# Probing a Nanobody Against a Bacillaceae XRE Family Transcriptional Regulator

Target, an XRE family transcriptional regulator from Bacillaceae (possibly one domain of it): MRELNLDDLLELADEEDKLLNKKLKISKIIYETMKERNLSMKKVADQIEGIGSANISRIVHGENYKINALLKVLELLDLELEVVSKKVEK

Starting binder, a nanobody: DVQLQASGGGSVQAGGSLRLSCVASQNGLDFFQMGWYRQVPGSQRERVALIVYDDTDYAGSVEGRFTISRDNAKNSIYLQMNNLKPEDSAVYYCRAFDDEIYWGQGTQVTVSS

The two are predicted to dock like this:
């Protein structure tokens, strides 16, 4: 029988931070691109049908958002999302 | 490594004020985001106020009552909370991010009716 201890619970919290860290790295690129082009969250939302300022805010703050919203924002900003496999190397 | 130390919580009556402080270690870092989140037991942490580079962003429930500010010389951010309501009672956490997330320990805010 296995017990959960404090170290196991701290490790689970660390995993949530790793996910948020990845989202915020995306957020940083998006926000920096918006600032370079002098685009507010409202101006971005106004240019995308079906997307409100709340959606843009969630993306910038690393909150929960739908992938379709992210992809639409990336397209507007001429940004590309690339997924690569992690490999184990010697 | 960056450490964040939050302080300033306490108990106040409704209508009162508190000022939270969050001090980063002496590295003088220019974070992409710094700010405050809060959490009531059983709920997710919610955004209260953020400084994103030079821009501020507030949750609608606190706009007009709370003010976030930064003092770069002291590596600190502050949350001035005015006209407090019982629903503002929560544990408040500061957060900073540039290439990594850093969380401070929580500071309890309790507002009595």

Everything below, structures and outcomes alike, is computed; no assay has tested any of it. Residues are numbered sequentially along each chain, not by an antibody scheme.

## 1. L50Y

What happens when a greasy side chain in CDR2 becomes a larger aromatic one? In the starting design, which is the first running best, binder Leu50 packs against target His61. The variant makes a single substitution, L50Y.

Result: The substitution is predicted to be harmful, and the starting design remains the running best. The model settles on no reliable pose, so Tyr50's contacts can't be read. Tyrosine is bulkier and more polar than leucine, which may suit this spot less well.

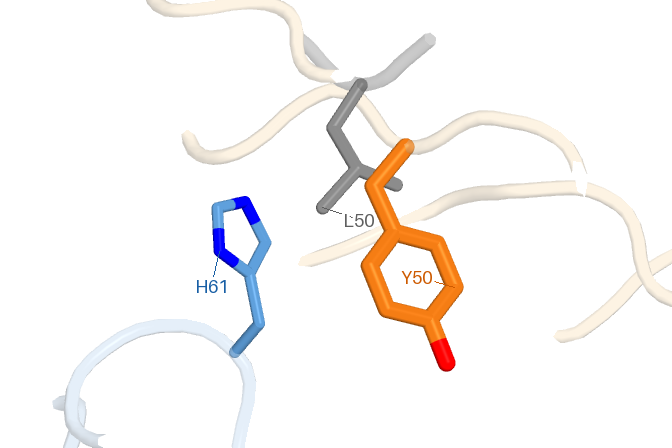
Close-up of L50Y beside target His61, with the old side chain in gray, the new one in orange and the target's residues in blue. Throughout, dashed lines are the polar contacts of just the one model drawn; the discussion ignores those that don't recur across predictions.

## 2. F32H, Y53R, D55Q

Can three positions in CDR1 and CDR2 change together? Binder Phe32 packs on target Ser27, Lys28 and Tyr31. Binder Tyr53 packs on target Tyr31 and hydrogen-bonds to target Glu32, while binder Asp55 hydrogen-bonds to target Tyr31. The variant applies F32H, Y53R and D55Q to the starting design.

Result: The trio ranks worse, so none of it is kept. Again the predicted pose is too uncertain to show what the new residues touch. With three substitutions made at once, the loss can't be pinned on any one of them.

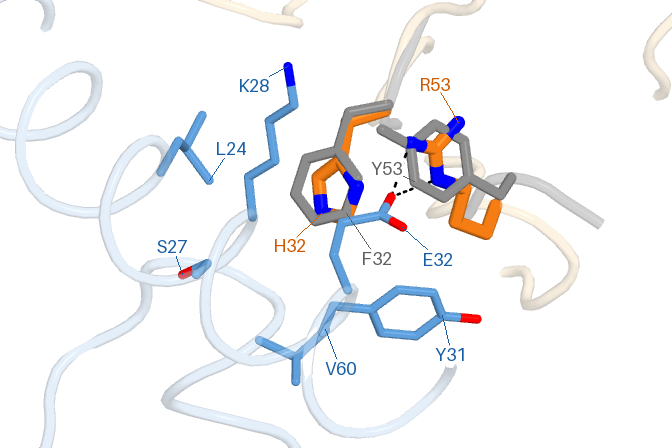
Close-up of F32H and Y53R with target Leu24, Ser27, Lys28, Tyr31, Glu32 and Val60.

## 3. V52T, Y53D, F97L

What if CDR2 and CDR3 change at the same time? Binder Val52 and Tyr53 both pack on target Tyr31, and Tyr53 also hydrogen-bonds to target Glu32. In CDR3, binder Phe97 packs on target Asn21, Leu24 and Lys25. The variant combines V52T, Y53D and F97L.

Result: This combination is computed to be strongly unfavorable, and the starting design stands. No trustworthy pose emerges. F97L removes an aromatic ring, but the other two substitutions alter the Tyr31 contacts as well, so the blame can't be divided.

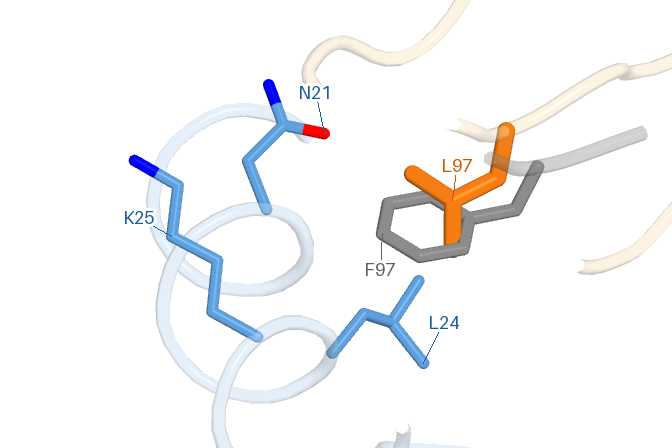
Close-up of F97L with target Asn21, Leu24 and Lys25.

## 4. F32L

Is any greasy side chain enough at position 32, or does the ring count? Binder Phe32, in CDR1, still packs on target Ser27, Lys28 and Tyr31. The variant makes only F32L.

Result: F32L is predicted to be damaging, and Phe32 stays. The model is unsure how this variant docks, so Leu32 has no contacts to report. Leucine is greasy but not aromatic, which suggests that the ring itself matters here.

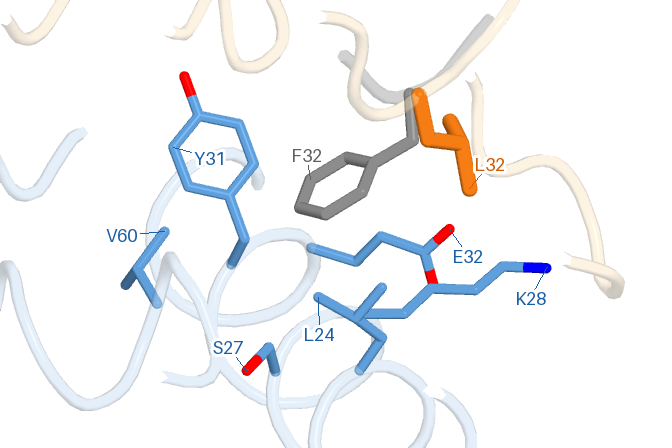
Close-up of F32L with target Leu24, Ser27, Lys28, Tyr31, Glu32 and Val60.

## 5. F97P

What does a compact, rigid residue do in the middle of CDR3? Binder Phe97 packs on target Asn21, Leu24 and Lys25. The variant replaces it alone, with F97P.

Result: The substitution ranks worse, leaving the running best unchanged. The prediction gives no dependable pose for Pro97. Proline is smaller and has no aromatic ring, so it probably can't replace what phenylalanine offers this surface.

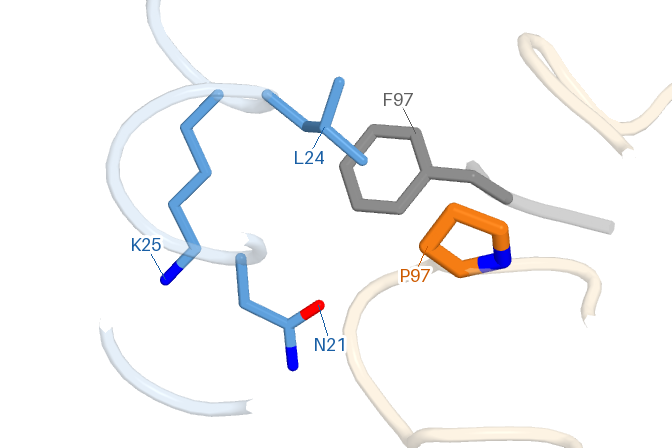
Close-up of F97P with target Asn21, Leu24 and Lys25.

## 6. F97Y

And if the ring at position 97 stays but gains a hydroxyl group? The starting point is the same Phe97, packed on target Asn21, Leu24 and Lys25. The variant is F97Y.

Result: F97Y is predicted to be harmless, ranking about level with the running best, and it isn't carried forward. Tyr97 packs on target Leu24, and its side chain hydrogen-bonds to the backbone of target Lys25. Keeping an aromatic ring may be why this substitution is tolerated.

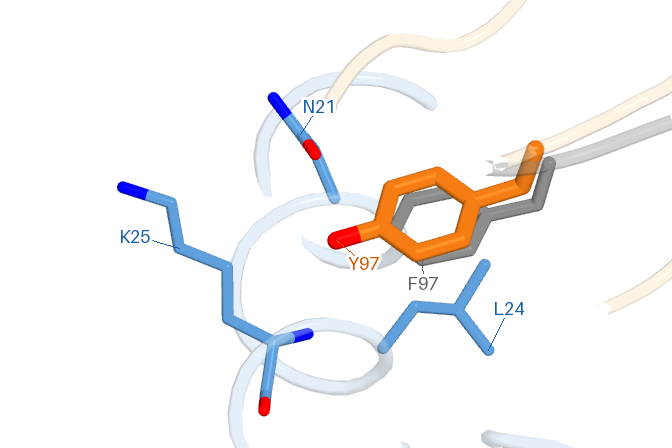
Close-up of F97Y with target Asn21, Leu24 and Lys25.

## 7. I101T

Does a well-buried greasy residue have to stay greasy? Binder Ile101, in CDR3, packs on target Asp17, Leu20, Asn21 and Leu24. The variant, I101T, puts a smaller and more polar side chain there.

Result: I101T is predicted to be helpful, and the design carrying Thr101 becomes the running best. Thr101 itself makes only slight contact with target Asp17 and Asn21. Elsewhere, binder Gln33 now packs on target Leu24, Tyr53 packs on target Lys35, and Arg95 forms a salt bridge with target Asp17. These gains may outweigh the lost packing, though the contacts don't prove it.

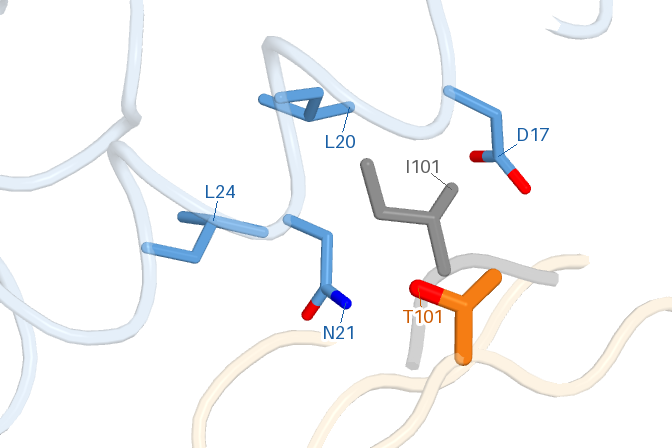
Close-up of I101T with target Asp17, Leu20, Asn21 and Leu24.

## 8. V52N, T56H, R95E

How does the Thr101 design respond to two new CDR2 residues and a reversed charge in CDR3? Binder Val52 now packs on target Tyr31, Val60 and His61, and binder Thr56 just grazes target His61. Binder Arg95 pairs with target Asp17 and packs on target Leu20. The variant combines V52N, T56H and R95E.

Result: The combination ranks far worse, and all three substitutions are dropped. Its pose is too doubtful to interpret. R95E would set an acid near the acidic Asp17, so repulsion may contribute, but no variant tests that substitution alone.

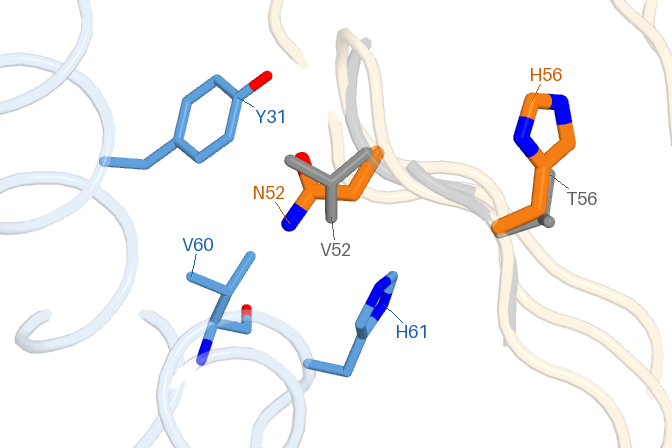
Close-up of V52N and T56H, laid onto the earlier design's pose, with target Tyr31, Val60 and His61.

## 9. D57H, D98Y, D99H

Are three of the binder's acids replaceable? In CDR2, Asp57 packs on target His61 but lies close to target Glu63, which has the same charge. In CDR3, Asp98 and Asp99 each form a salt bridge with target Lys28. The variant makes D57H, D98Y and D99H together.

Result: The set is predicted to be damaging, and the Thr101 design stays in place. His57 packs on target His61 and Glu63, whereas Tyr98 finds no steady partner and His99 only brushes target Lys25. Binder Arg95 also loses its salt bridge with target Asp17. Removing both acids that face Lys28 may be costly, but the three effects remain tangled.

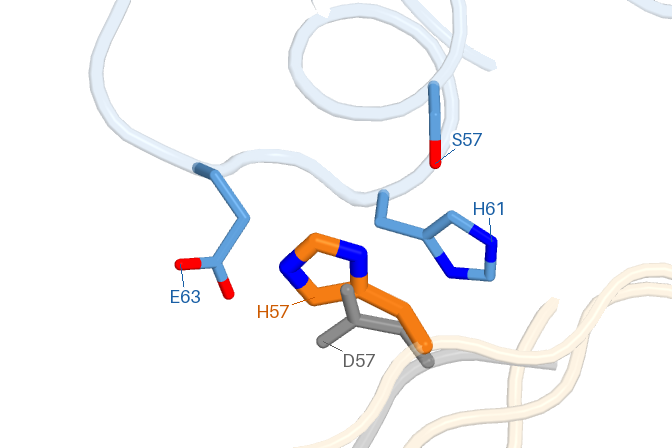
Close-up of D57H with target Ser57, His61 and Glu63.

## 10. F32Y

If leucine is a poor stand-in at position 32, what about another aromatic? In the running best, binder Phe32 packs on target Ser27, Lys28 and Tyr31. The variant is F32Y alone.

Result: F32Y is predicted to be tolerated, with no real change in rank, so Phe32 remains. Tyr32 packs on the same three residues and on target Leu24, and its side chain hydrogen-bonds to the backbone of target Ser27 and Val60. Meanwhile binder Tyr53 stops packing on target Lys35, and binder Asp55 loses its hydrogen bond to target Tyr31. The gains and losses may roughly cancel.

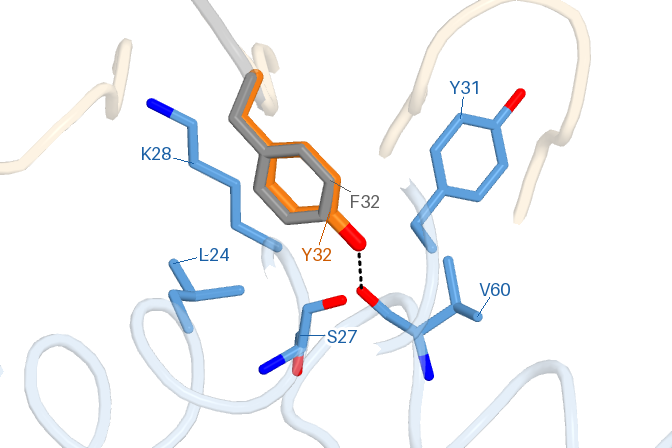
Close-up of F32Y with target Leu24, Ser27, Lys28, Tyr31 and Val60.

## 11. Q33S, Y53A, T101Y

What if two side chains shrink while a third grows? Binder Gln33, in CDR1, packs on target Leu24 and hydrogen-bonds to the backbone of target His61. Binder Tyr53 packs on target Tyr31 and Lys35, and binder Thr101 lightly touches target Asp17 and Asn21. The variant joins Q33S, Y53A and T101Y.

Result: The group ranks worse and isn't kept. The whole pose shifts. Tyr101 packs on target Asn21 and Lys25 and its side chain hydrogen-bonds to the backbone of Asn21, while Ala53 keeps only target Tyr31 and Ser33 scarcely reaches target Leu24. Binder Arg47 also loses its salt bridge with target Glu63. That lost charge pairing may matter, but the substitution responsible can't be singled out.

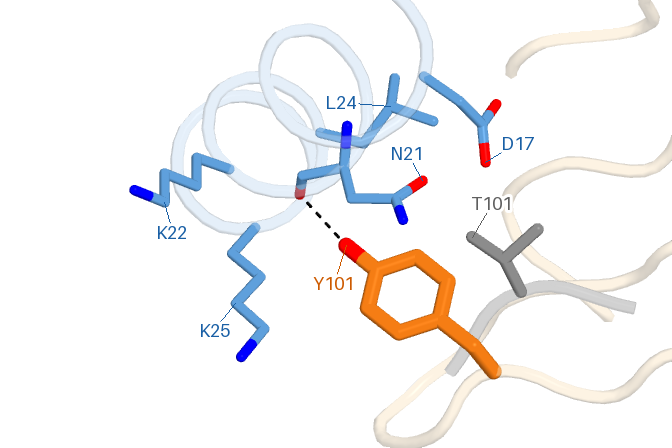
Close-up of T101Y with target Asp17, Asn21, Lys22, Leu24 and Lys25.

## 12. Y53D

Y53D appeared earlier as part of a trio; what does it do alone, in the Thr101 design? Binder Tyr53, in CDR2, packs on target Tyr31 and Lys35.

Result: Y53D is computed to be favorable, and Asp53 joins Thr101 in the new running best. Asp53 still packs on target Tyr31, hydrogen-bonds to it, and forms a salt bridge with target Lys35. Binder Asp55 exchanges its hydrogen bond to target Tyr31 for ones to target Ser57 and His61, while binder Arg95 loses its salt bridge with target Asp17. An acid facing a lysine is a likely source of the gain.

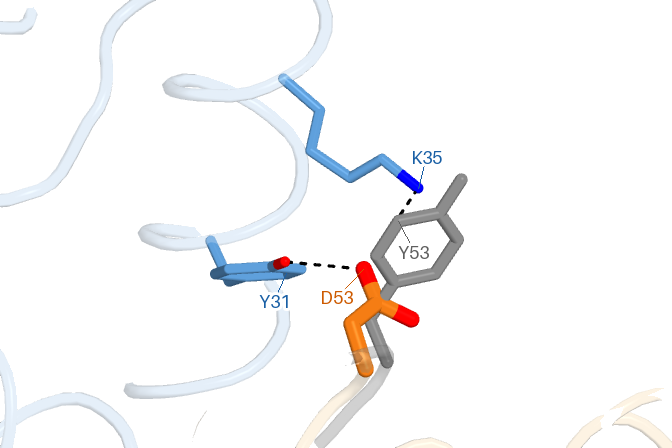
Close-up of Y53D with target Tyr31 and Lys35.

## 13. F32Y

Does F32Y behave differently now that Asp53 is nearby in CDR2? Binder Phe32 still packs on target Ser27, Lys28 and Tyr31, and this is the variant's only substitution.

Result: The swap again makes no appreciable difference to the predicted rank, and Phe32 stays for now. Tyr32 keeps all three packing partners, and its side chain hydrogen-bonds to the backbone of target Ser27 and Val60. Those extra bonds bring no visible benefit, perhaps because the shared aromatic ring does most of the work.

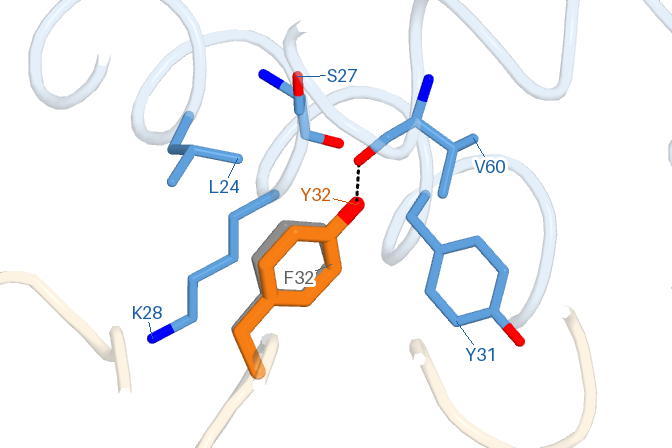
Close-up of F32Y in the Asp53 design, with target Leu24, Ser27, Lys28, Tyr31 and Val60.

## 14. L50Q

Could a polar side chain of similar size replace Leu50? This CDR2 residue of the binder packs on target His61. The variant is L50Q.

Result: L50Q is predicted to be severely harmful, and Leu50 is retained. The model offers no pose worth reading in detail. Glutamine is close to leucine in size but polar, so the site probably favors a greasy side chain.

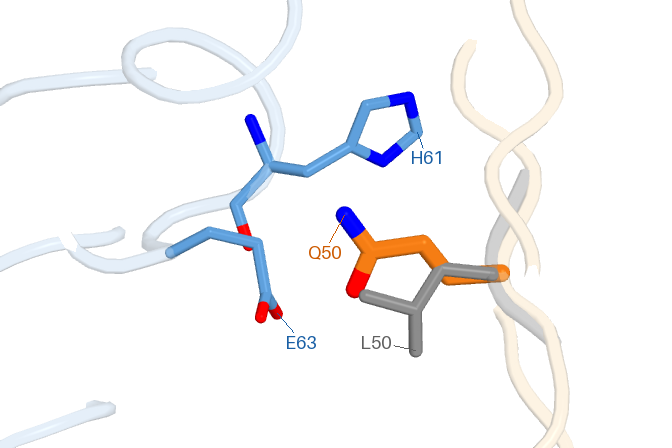
Close-up of L50Q, laid onto the earlier design's pose, with target His61 and Glu63.

## 15. D30I, F32Y, T101L

Can extra greasiness in CDR1 and CDR3 add anything? Binder Asp30 has no steady target contact, Phe32 packs on target Ser27, Lys28 and Tyr31, and Thr101 lightly touches target Asn21. The variant combines D30I, F32Y and T101L.

Result: The trio ranks about the same as the running best, and none of it is adopted. Ile30 still has no steady partner, and Tyr32 makes the contacts seen before. Leu101 packs on target Asp17, Leu20 and Asn21, but binder Gln33 no longer packs on target Leu24. More greasy contact at 101 may simply be offset by that loss.

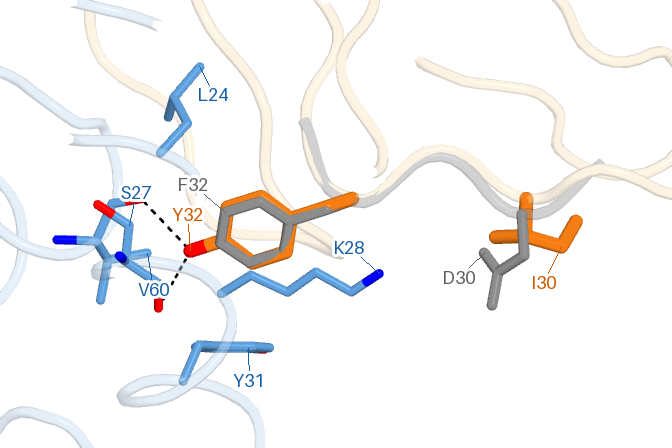
Close-up of F32Y and D30I with target Leu24, Ser27, Lys28, Tyr31 and Val60.

## 16. L29P, F32Y, D57S

What follows from changing two CDR1 residues and removing an acid from CDR2? Binder Leu29 makes no steady target contact, and Phe32 packs as before. Binder Asp57 packs on target His61, close to the like-charged Glu63. The variant makes L29P, F32Y and D57S.

Result: The combination is predicted to be advantageous, so Pro29, Tyr32 and Ser57 all enter the running best. Pro29 still touches nothing steadily, and Tyr32 repeats its familiar contacts. Binder Ser57 packs on target His61 and hydrogen-bonds to target Glu63. Binder Leu50 also packs on Glu63, and Arg95 regains its salt bridge with target Asp17. Relief of the charge clash at 57 is a plausible cause, though neither D57S nor L29P is tested alone.

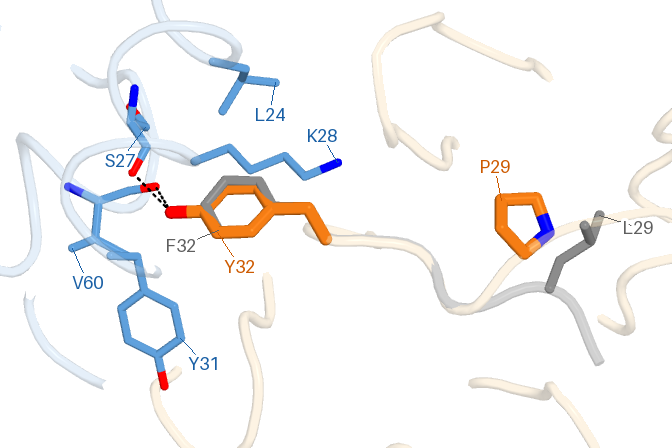
Close-up of F32Y and L29P with target Leu24, Ser27, Lys28, Tyr31 and Val60.

## 17. Q33L

Would a greasy residue serve better than glutamine at position 33? In CDR1, binder Gln33 packs on target Leu24 and hydrogen-bonds to both the side chain and the backbone of target His61. The variant is Q33L.

Result: Q33L ranks worse, and Gln33 is kept. Leu33 packs on target His61 but can't make side-chain hydrogen bonds, which probably explains much of the loss. Binder Leu50 also stops packing on target Glu63, even as binder Asp55 gains packing on His61 and Thr101 gains a hydrogen bond to target Asn21.

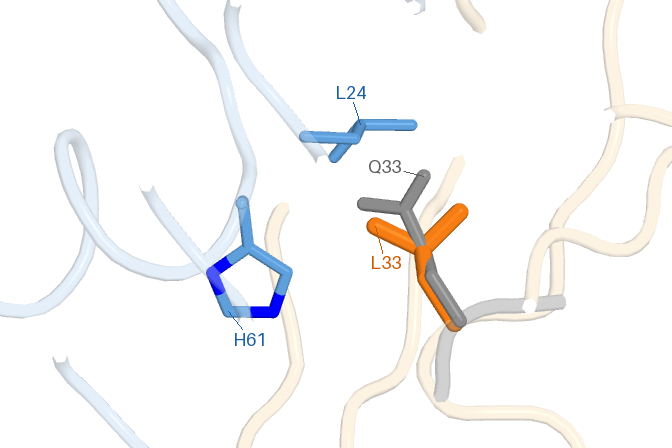
Close-up of Q33L with target Leu24 and His61.

## 18. D98G

Is the salt bridge from Asp98 essential? This CDR3 residue of the binder pairs with target Lys28. The variant, D98G, removes the side chain altogether.

Result: D98G is predicted to be harmless, and Asp98 stays because the rank barely moves. Gly98 makes a hydrogen bond to target Lys28 through its own backbone, while binder Arg95 and Thr101 each gain a hydrogen bond to target Asn21. These contacts may make up for the lost charge.

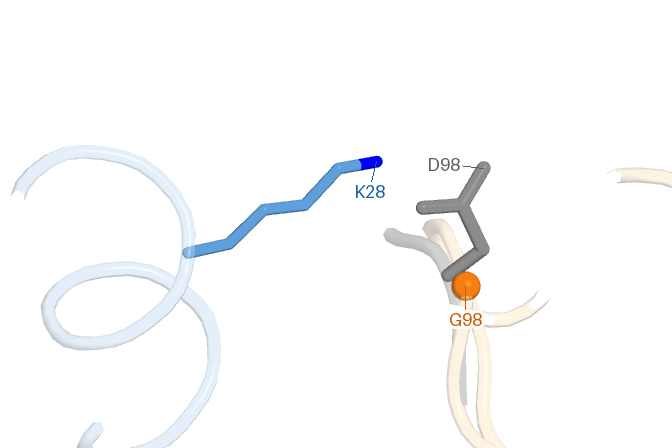
Close-up of D98G with target Lys28.

## The overall best

The best design is the one from variant 16, which carries L29P, F32Y, Y53D, D57S and I101T. It is predicted to rank far better than the starting design, and its modelled interface is confident.

Final binder: DVQLQASGGGSVQAGGSLRLSCVASQNGPDFYQMGWYRQVPGSQRERVALIVDDDTSYAGSVEGRFTISRDNAKNSIYLQMNNLKPEDSAVYYCRAFDDETYWGQGTQVTVSS

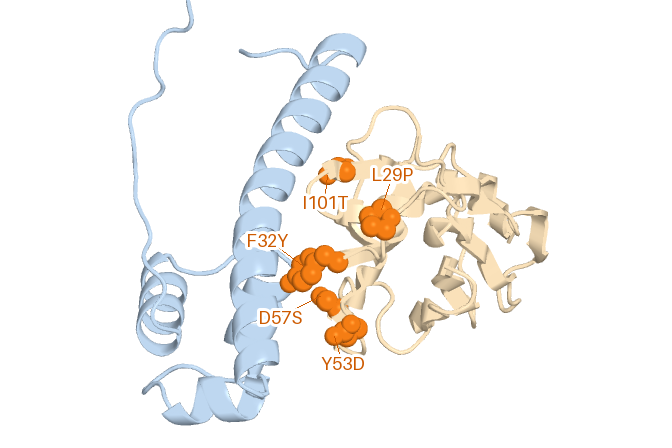
The whole final complex, with the target in pale blue, the binder in pale orange and the side chains that differ from the start as orange spheres.

## What this target wants from a binder

The predictions favor an aromatic side chain at binder position 32, against target Ser27, Lys28 and Tyr31, and another at 97, against target Asn21, Leu24 and Lys25. Phenylalanine and tyrosine rank alike at both, while leucine at 32 and proline at 97 rank worse.

Position 50 favors leucine beside target His61; tyrosine is unfavorable and glutamine much more so. Position 33 favors glutamine, which can hydrogen-bond to His61 where leucine can't.

Charge needs matching. Aspartate at 53 suits target Lys35, and it helps when introduced alone into the Thr101 design. Facing target Lys28, Asp98 is dispensable while Asp99 remains; losing both coincides with a worse rank, but in a variant that also changes position 57. Arg95 sits well near target Asp17, and reversing its charge looks risky, though that was tried only in company.

At 57, near target Glu63, a small polar serine looks preferable to an acid, with the doubt that it arrived alongside other substitutions. At 101, threonine beats isoleucine despite touching less, and neither leucine nor tyrosine improved the groups that carried them. Filling every gap with grease is therefore not what the predictions reward.

Val52 changed only within groups that ranked far worse, so keeping it is the cautious choice. Arg47, which pairs with target Glu63, and Trp103, which contacts target Asp17, were never varied, so their importance remains an inference from the modelled contacts.